Scientist: The target is an esterase from Actinomycetes, with this sequence: MHAVALVLRLTAKPGSSTAARARARMRKPKGSGRPPAALCRRHDVSVRRVSGFDCWTVRPRGDAATRGAVYVHGGAYTSEIARQHWALIGSLADRGVRVEVPLYGLAPQHTYRAAYPLVIEVYRQLLERLPAGAVTLAGDSAGAGLALGVAGQLAAAALPQPRRIILVSPWLDLTLSGPDVRAVARRDPWLTPAGLVEIGRVWAGGDDPSDPRLSPLNGPLTGLAPVTVFIGTRDVFYPGVRRLRERAAAEGVPLDVTVCAGAVHVYPLTPTPEGRAAATRIVEDVSR

The starting design is an 84-residue minibinder: MLEELKERFIRNGGFNPDYKKKVERNLERYYRFLLRFVEKNGENPSEEEMMDLLIGLGVVSYFQGKPISDEVLEKFFRIYLAER

This is the structural model for those sequences.
Amino acid sequence: MHAVALVLRLTAKPGSSTAARARARMRKPKGSGRPPAALCRRHDVSVRRVSGFDCWTVRPRGDAATRGAVYVHGGAYTSEIARQHWALIGSLADRGVRVEVPLYGLAPQHTYRAAYPLVIEVYRQLLERLPAGAVTLAGDSAGAGLALGVAGQLAAAALPQPRRIILVSPWLDLTLSGPDVRAVARRDPWLTPAGLVEIGRVWAGGDDPSDPRLSPLNGPLTGLAPVTVFIGTRDVFYPGVRRLRERAAAEGVPLDVTVCAGAVHVYPLTPTPEGRAAATRIVEDVSR
Amino acid sequence: MLEELKERFIRNGGFNPDYKKKVERNLERYYRFLLRFVEKNGENPSEEEMMDLLIGLGVVSYFQGKPISDEVLEKFFRIYLAER
Repeated sequence: MHAVALVLRLTAKPGSSTAARARARMRKPKGSGRPPAALCRRHDVSVRRVSGFDCWTVRPRGDAATRGAVYVHGGAYTSEIARQHWALIGSLADRGVRVEVPLYGLAPQHTYRAAYPLVIEVYRQLLERLPAGAVTLAGDSAGAGLALGVAGQLAAAALPQPRRIILVSPWLDLTLSGPDVRAVARRDPWLTPAGLVEIGRVWAGGDDPSDPRLSPLNGPLTGLAPVTVFIGTRDVFYPGVRRLRERAAAEGVPLDVTVCAGAVHVYPLTPTPEGRAAATRIVEDVSR
Repeated sequence: MLEELKERFIRNGGFNPDYKKKVERNLERYYRFLLRFVEKNGENPSEEEMMDLLIGLGVVSYFQGKPISDEVLEKFFRIYLAER
């Protein structure tokens, strides 16, 4: 992990270090969003339109799946699904999980107002096939924040909680305003608060970034499905996860947090020993 | 070493098989660059240190979807080996 951090600091960190650089990043063309050919050869992969956006289904061939997941990809709300997301989705499908993959609209062209109805509707449609006790809601980074925010809105949508919620390096607070964020940012070889705050402002679409739908750290915990979190200590989102843990303890809500010392942002998605161990646990938790 | 590096990378990652050739080509380039760097600069890293360096480069280039430049490789090995 140490070598990974040094390479990231040399190659990635400068690209989003200011609000202006973040705005330039948001203007770049989006990725294709298509699943890899190897995934399509191993599994039954299809696409449909939901609420004006593509939703991919990765379904194991053979007998009907008894477990399902909605996977909400990260990318700071501005980058399309990438190879590391498809790798985890493929590992879930290899273990018999039906995975729904909503490709929500990205900043700056879209905001959370388009993403919420999409993810809720994809979840609702999955419940037509599997009971809520067989379904996981999961995501990484920005997608983990969106997934938790959606979980907090399910009661208002008259939908049941899933079996579990799995959050990989979640972006819980768009404002990144907590007291420890600046200290951790100096250790984070990849993410910079200034760039993320600007992207979060655009994603909020003129609404208050501290709203619980945008910053689920401010939202409900009581009544949610069991939440599992994976987080590295060299990640600007680590202080938000600590505050979530403190809230859960104070409210008597179960929260399972795996903290990986020295690990970087989304370490479970990295092809490292630490990443493989975390991804194996995620796949086991979802598929059992 | 190079074949072991490739095997460890496959074992540790659920990486996309469609990128396997590209990943292996990058790992081979980084390995050869490291060997030249070590010889030219009189360094003597352990096999374990070399493996850790090459895995780190492989992980980041996989994540970024592009190879690490020679300028960055030189800077990376200098910092990691000369300043250890």

Where do they meet?

Colleague: The structures and the effects of substitutions are all computed predictions, not measurements. Binder helices 3 and 4 cover the target's largely hydrophobic N-terminal helix, from A3 to T11. Helix 3 also reaches target R83, Q84 and W190, and shares the stretch around target P271 with helix 1. Binder helix 2 lies by target A38 and R83.

Scientist: What does N16G/V60L/Y80F do to the starting design?

Colleague: It ranks worse. Originally, binder N16 rests on target P36, V60 fits among target V4, V7 and L8, and Y80 meets target H2, A3 and L6. The variant has no reliable placement, so its contacts are unknown, and no single substitution can be blamed.

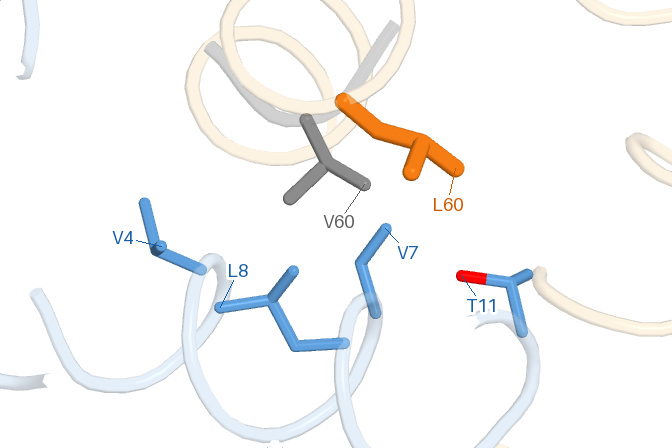
V60L near target V4, V7, L8 and T11, with the old side chain gray, the new one orange and target residues blue. These views use one predicted model apiece and draw its polar contacts as dashes; the description keeps to bonds found in a majority of the models.

Scientist: And G13R?

Colleague: That is predicted to impair binding, so the start remains the current lead. Binder G13 sits in a loop and only grazes target P271. With arginine, the binding position becomes uncertain. The loop may need glycine's flexibility or lack room for a long side chain.

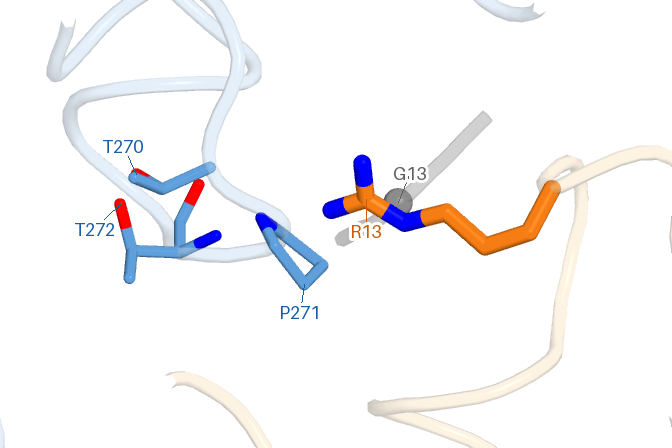
G13R laid onto the earlier design's pose, beside target T270, P271 and T272.

Scientist: How about F63L, in helix 3?

Colleague: It ranks far better and becomes the current lead. Phenylalanine contacts target Q84, W190, V266, L269 and T270, while leucine keeps only Q84, W190 and T270. Binder D18 also loses its bonds to target A38 and R41. These losses don't explain the gain, though a smaller hydrophobic side chain may fit with less strain.

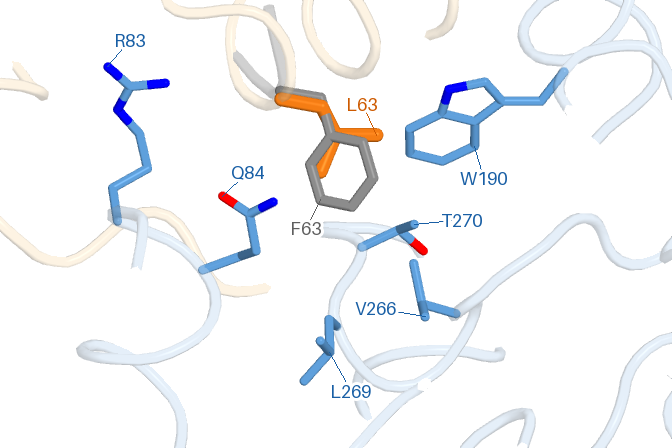
F63L among target Q84, W190, V266, L269 and T270.

Scientist: What happens with L63Q at the same position?

Colleague: The variant is expected to bind more weakly, so leucine stays. Glutamine still meets target Q84 and T270 but leaves W190, and binder F76 loses target A3. A polar amide is probably a poorer partner for the tryptophan ring.

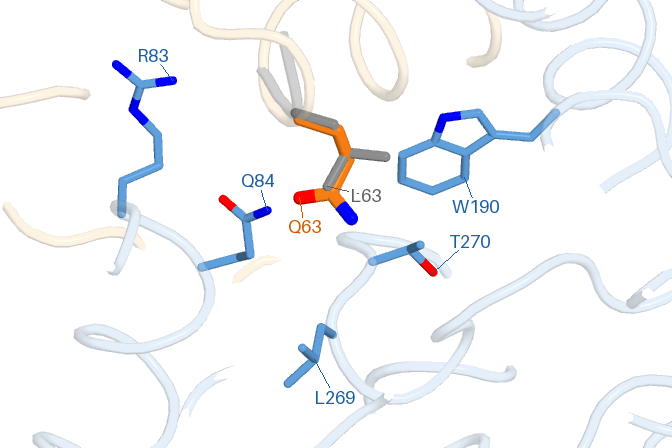
L63Q with target Q84, W190 and T270.

Scientist: Where does Y19E/Q64M rank?

Colleague: About level with the current lead, and it isn't kept. Binder E19 retains tyrosine's contact with target R83 and adds a salt bridge, while M64 trades a hydrogen bond to target T11 for packing against target A12. Binder K22 also ends up near the like-charged target R83. Gains and losses may cancel.

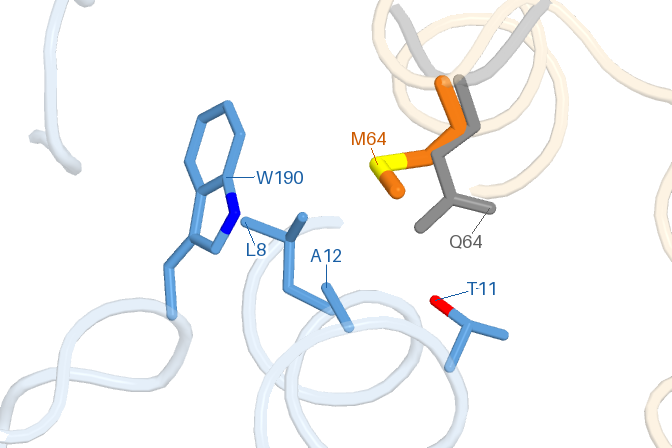
Q64M beside target L8, T11, A12 and W190.

Scientist: What about G14I/F15I, in the loop after helix 1?

Colleague: The pair is predicted to improve binding greatly and is carried forward. Before, binder G14 only brushes target P271, and F15 target A87. Now the partners swap and the contacts firm up, with I14 against A87 and I15 against P271. Binder N16 and D18 also gain contacts with target P36 and A37. Branched hydrophobic side chains may seat the loop better, but their contributions can't be separated.

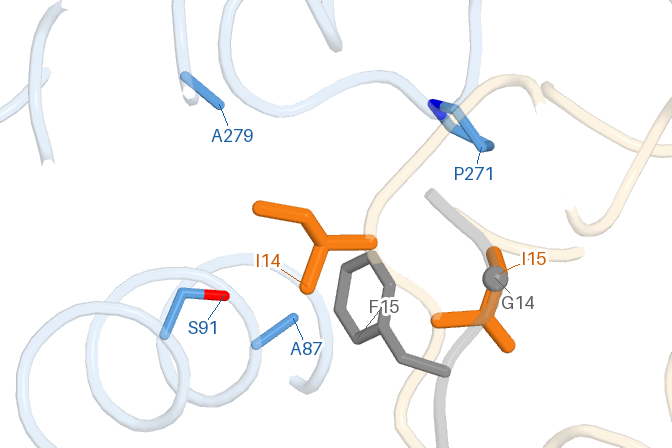
G14I/F15I near target A87 and P271, with the old binder laid onto the new pose.

Scientist: How does N12Q fare?

Colleague: It ranks far lower. Binder N12, in helix 1, lies against target T272 and P273, with a hydrogen bond between its backbone and that of T272. Glutamine meets target P271 and R276 instead, while binder I15 loses P271 and binder R11 loses its backbone hydrogen bond to R276. One extra methylene seems enough to unsettle the neighbors.

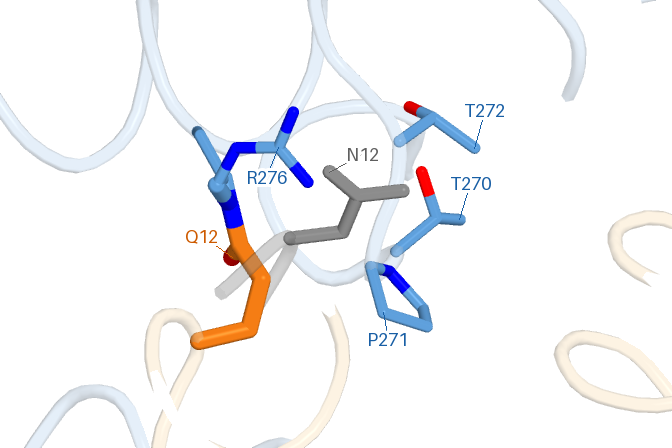
N12Q near target P271, T272 and R276, with the old binder laid onto the new pose.

Scientist: And V59A, in helix 3?

Colleague: It is expected to reduce affinity. Valine spans target V4, P271 and T272, whereas alanine reaches only P271, and binder L63 loses target W190. Valine's bulk probably fills the space between the target's N-terminal helix and that loop.

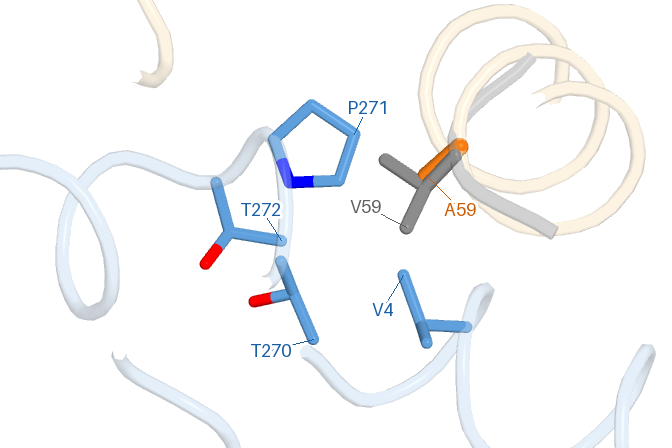
V59A with target V4, T270, P271 and T272.

Scientist: What comes of F9W/N12Y/L63E?

Colleague: This round ranks far worse. In the current lead, binder F9 touches target P271, N12 touches target T272 and P273, and L63 touches target Q84, W190 and T270. The variant can't be placed with confidence. Crowding by larger rings or a charge beside W190 could be responsible, but neither is tested alone.

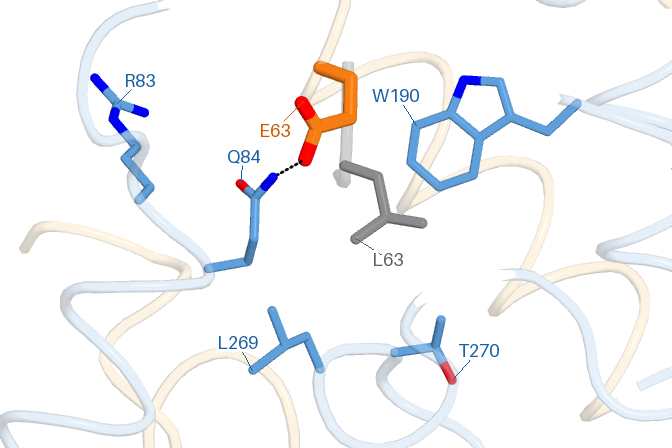
L63E with target R83, Q84, W190 and T270.

Scientist: What about D52W/Q64I/G65E?

Colleague: Predicted binding is much weaker. Beforehand, binder Q64 hydrogen-bonds to target T11, while D52 and G65 only skim target A3 and R83. Afterward, no dependable arrangement emerges. Isoleucine can't make that side-chain bond, and replacing glycine may strain the loop after helix 3, but the cause is unresolved.

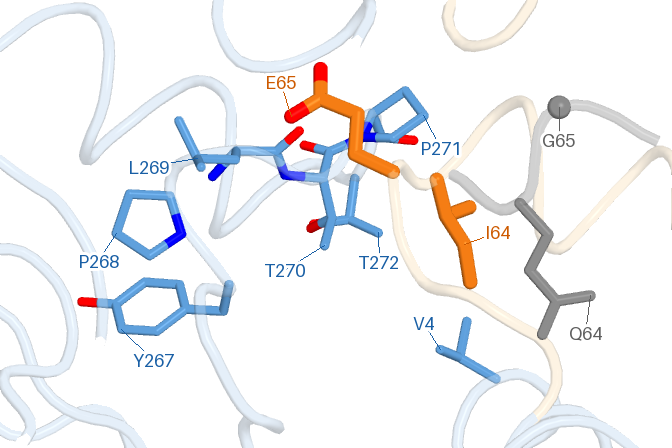
Q64I/G65E laid onto the earlier design's pose, with target V4 and Y267 through T272.

Scientist: How does D18S, in helix 2, compare?

Colleague: It ranks far below the current lead. There, binder D18 lies along target P36, A37 and A38, hydrogen-bonds to both alanines' backbones and forms a salt bridge with target R41. Serine hardly reaches the patch, and binder I15 loses target P271. Aspartate's charge and reach both seem useful here.

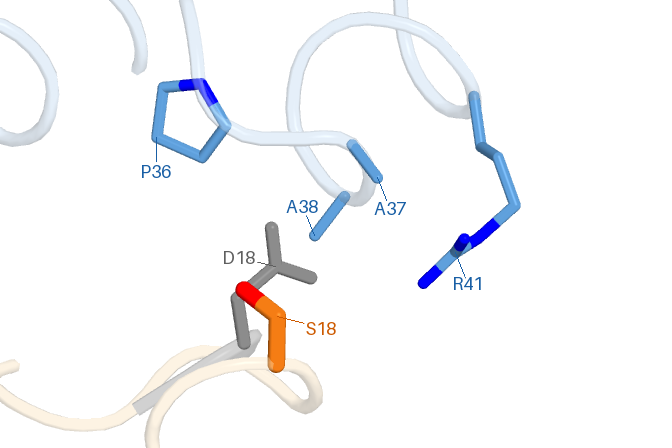
D18S beside target P36, A37, A38 and R41.

Scientist: And D52L, in helix 3?

Colleague: A large drop in affinity is predicted. Both side chains scarcely touch target A3, so local contacts don't explain it. Elsewhere, binder I15 and D18 lose target P271 and P36, while binder Y62 and I79 gain target Q84 and L10, which suggests an indirect shift in fit.

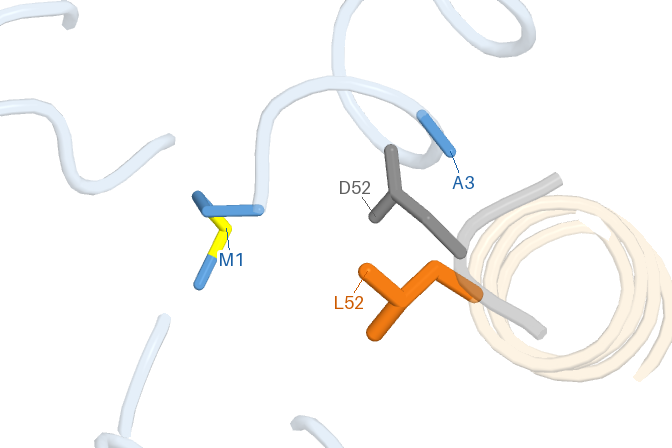
D52L near target M1 and A3.

Scientist: What does L57G do?

Colleague: It ranks far worse. Binder L57 rests against target V7, which glycine hardly reaches, and binder F76 loses target L10. Besides removing hydrophobic packing, glycine probably destabilizes helix 3.

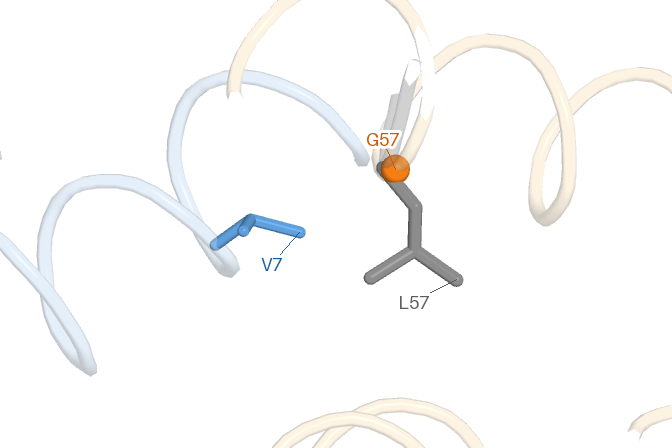
L57G beside target V7.

Scientist: How about D52P?

Colleague: It is predicted to impair binding, so aspartate stays. Contact with target A3 remains marginal, and binder V72 gains target T11, which doesn't account for the decline. Since leucine also ranks lower, aspartate may serve the binder's own structure.

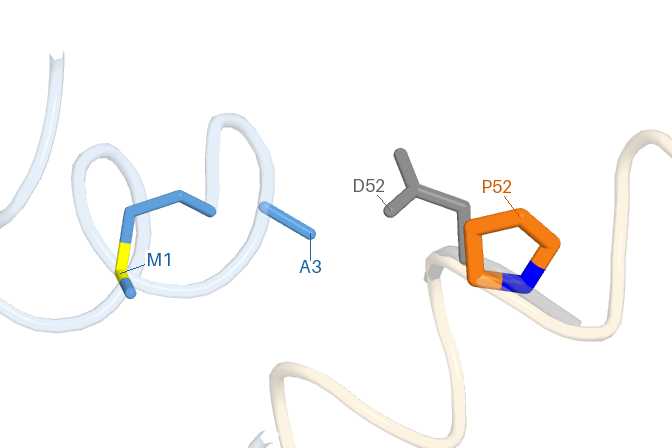
D52P near target M1 and A3.

Scientist: Where does D18Y/Q64L land?

Colleague: Far lower in the ranking. Binder Y18 touches target A38 but lacks aspartate's hydrogen bonds and its salt bridge to target R41. Binder L64 gives up the hydrogen bond to target T11. Either loss could matter, though D18S already suggests that position 18 is sensitive.

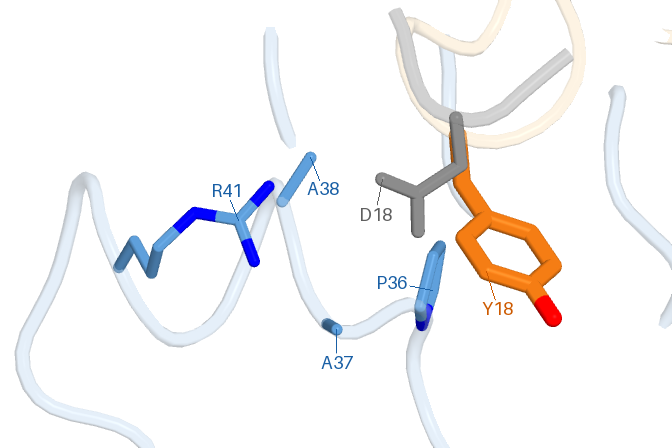
D18Y beside target P36, A37, A38 and R41.

Scientist: And K22E, in helix 2?

Colleague: It is expected to enhance affinity and joins the current lead. Lysine has no consistent target partner, whereas glutamate forms a salt bridge with target R83. The complementary charge apparently outweighs the loss of binder L63's backbone hydrogen bond to that arginine.

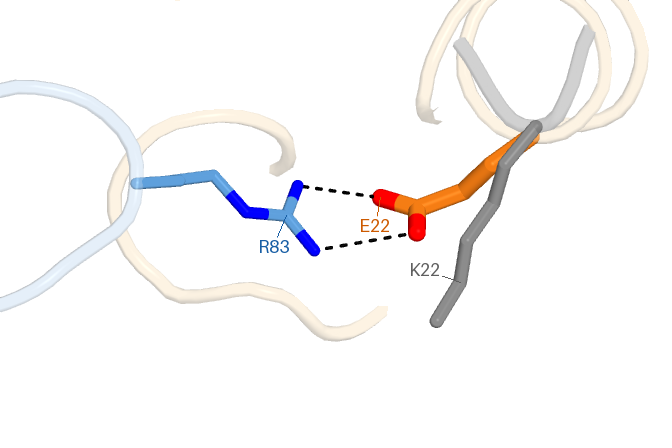
K22E with target R83.

Scientist: What happens with R8Y/I15K/L53M?

Colleague: It ranks higher, and all three are kept. Binder R8 has no stable contact, but Y8 lies against target P273. Binder position 15 gives up target P271 for a salt bridge to target D94, while binder N12 and I14 pick up P271, with I14 leaving target A87. Binder N16 and P17 lose target P36 and A38, and position 53 still only grazes target A3. The new ring contact and charge pair plausibly help, but neither is isolated.

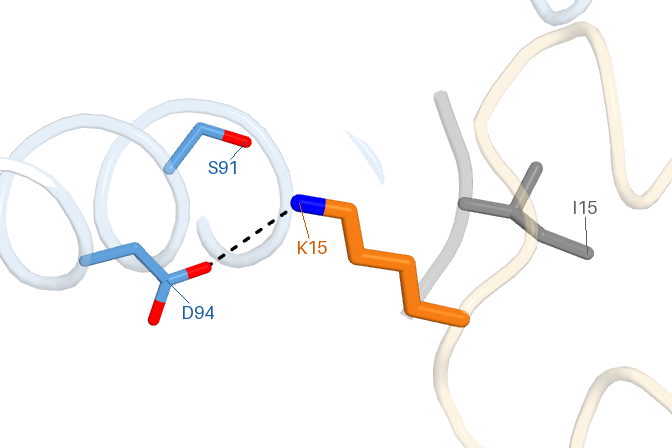
I15K near target S91 and D94, with the old binder laid onto the new pose.

Scientist: Which design is best overall?

Colleague: That one, which carries R8Y/G14I/F15K/K22E/L53M/F63L relative to the start. It ranks far better than the start, and its predicted interface is confident. Its sequence is: MLEELKEYFIRNGIKNPDYKKEVERNLERYYRFLLRFVEKNGENPSEEEMMDMLIGLGVVSYLQGKPISDEVLEKFFRIYLAER

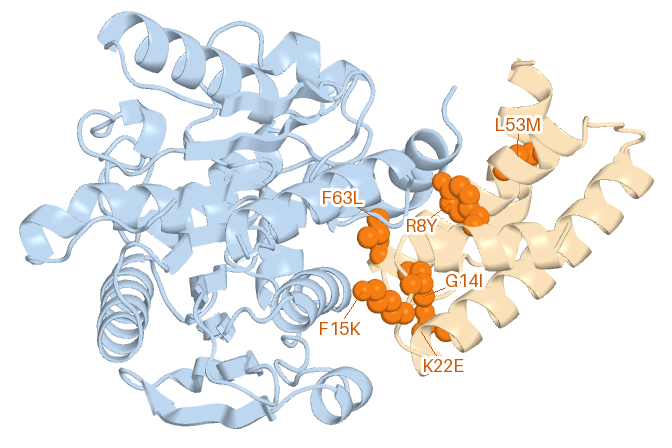
The final complex, with the target pale blue, the binder pale orange and side chains that differ from the start as orange spheres.

Scientist: So what does this target want from a binder?

Colleague: The predictions favor hydrophobic cover for the target's N-terminal helix, supplied by binder L57, V59 and V60 together with V72, F76, I79 and Y80. At binder position 63, beside target W190, leucine ranks above both the larger phenylalanine and the polar glutamine. Target P271 through P273 take close packing from binder Y8, F9, N12 and I14.

Around that core, the favored design pairs opposite charges, binder E22 with target R83 and binder K15 with target D94. Binder Y19 and Y62 also lean on R83. Binder Q64 hydrogen-bonds to target T11, though methionine is tolerated there alongside Y19E.

The predictions argue against shrinking binder L57 or V59, lengthening N12 or putting arginine at G13. They also favor keeping aspartate at binder positions 18 and 52, although neither is among the final design's main contacts.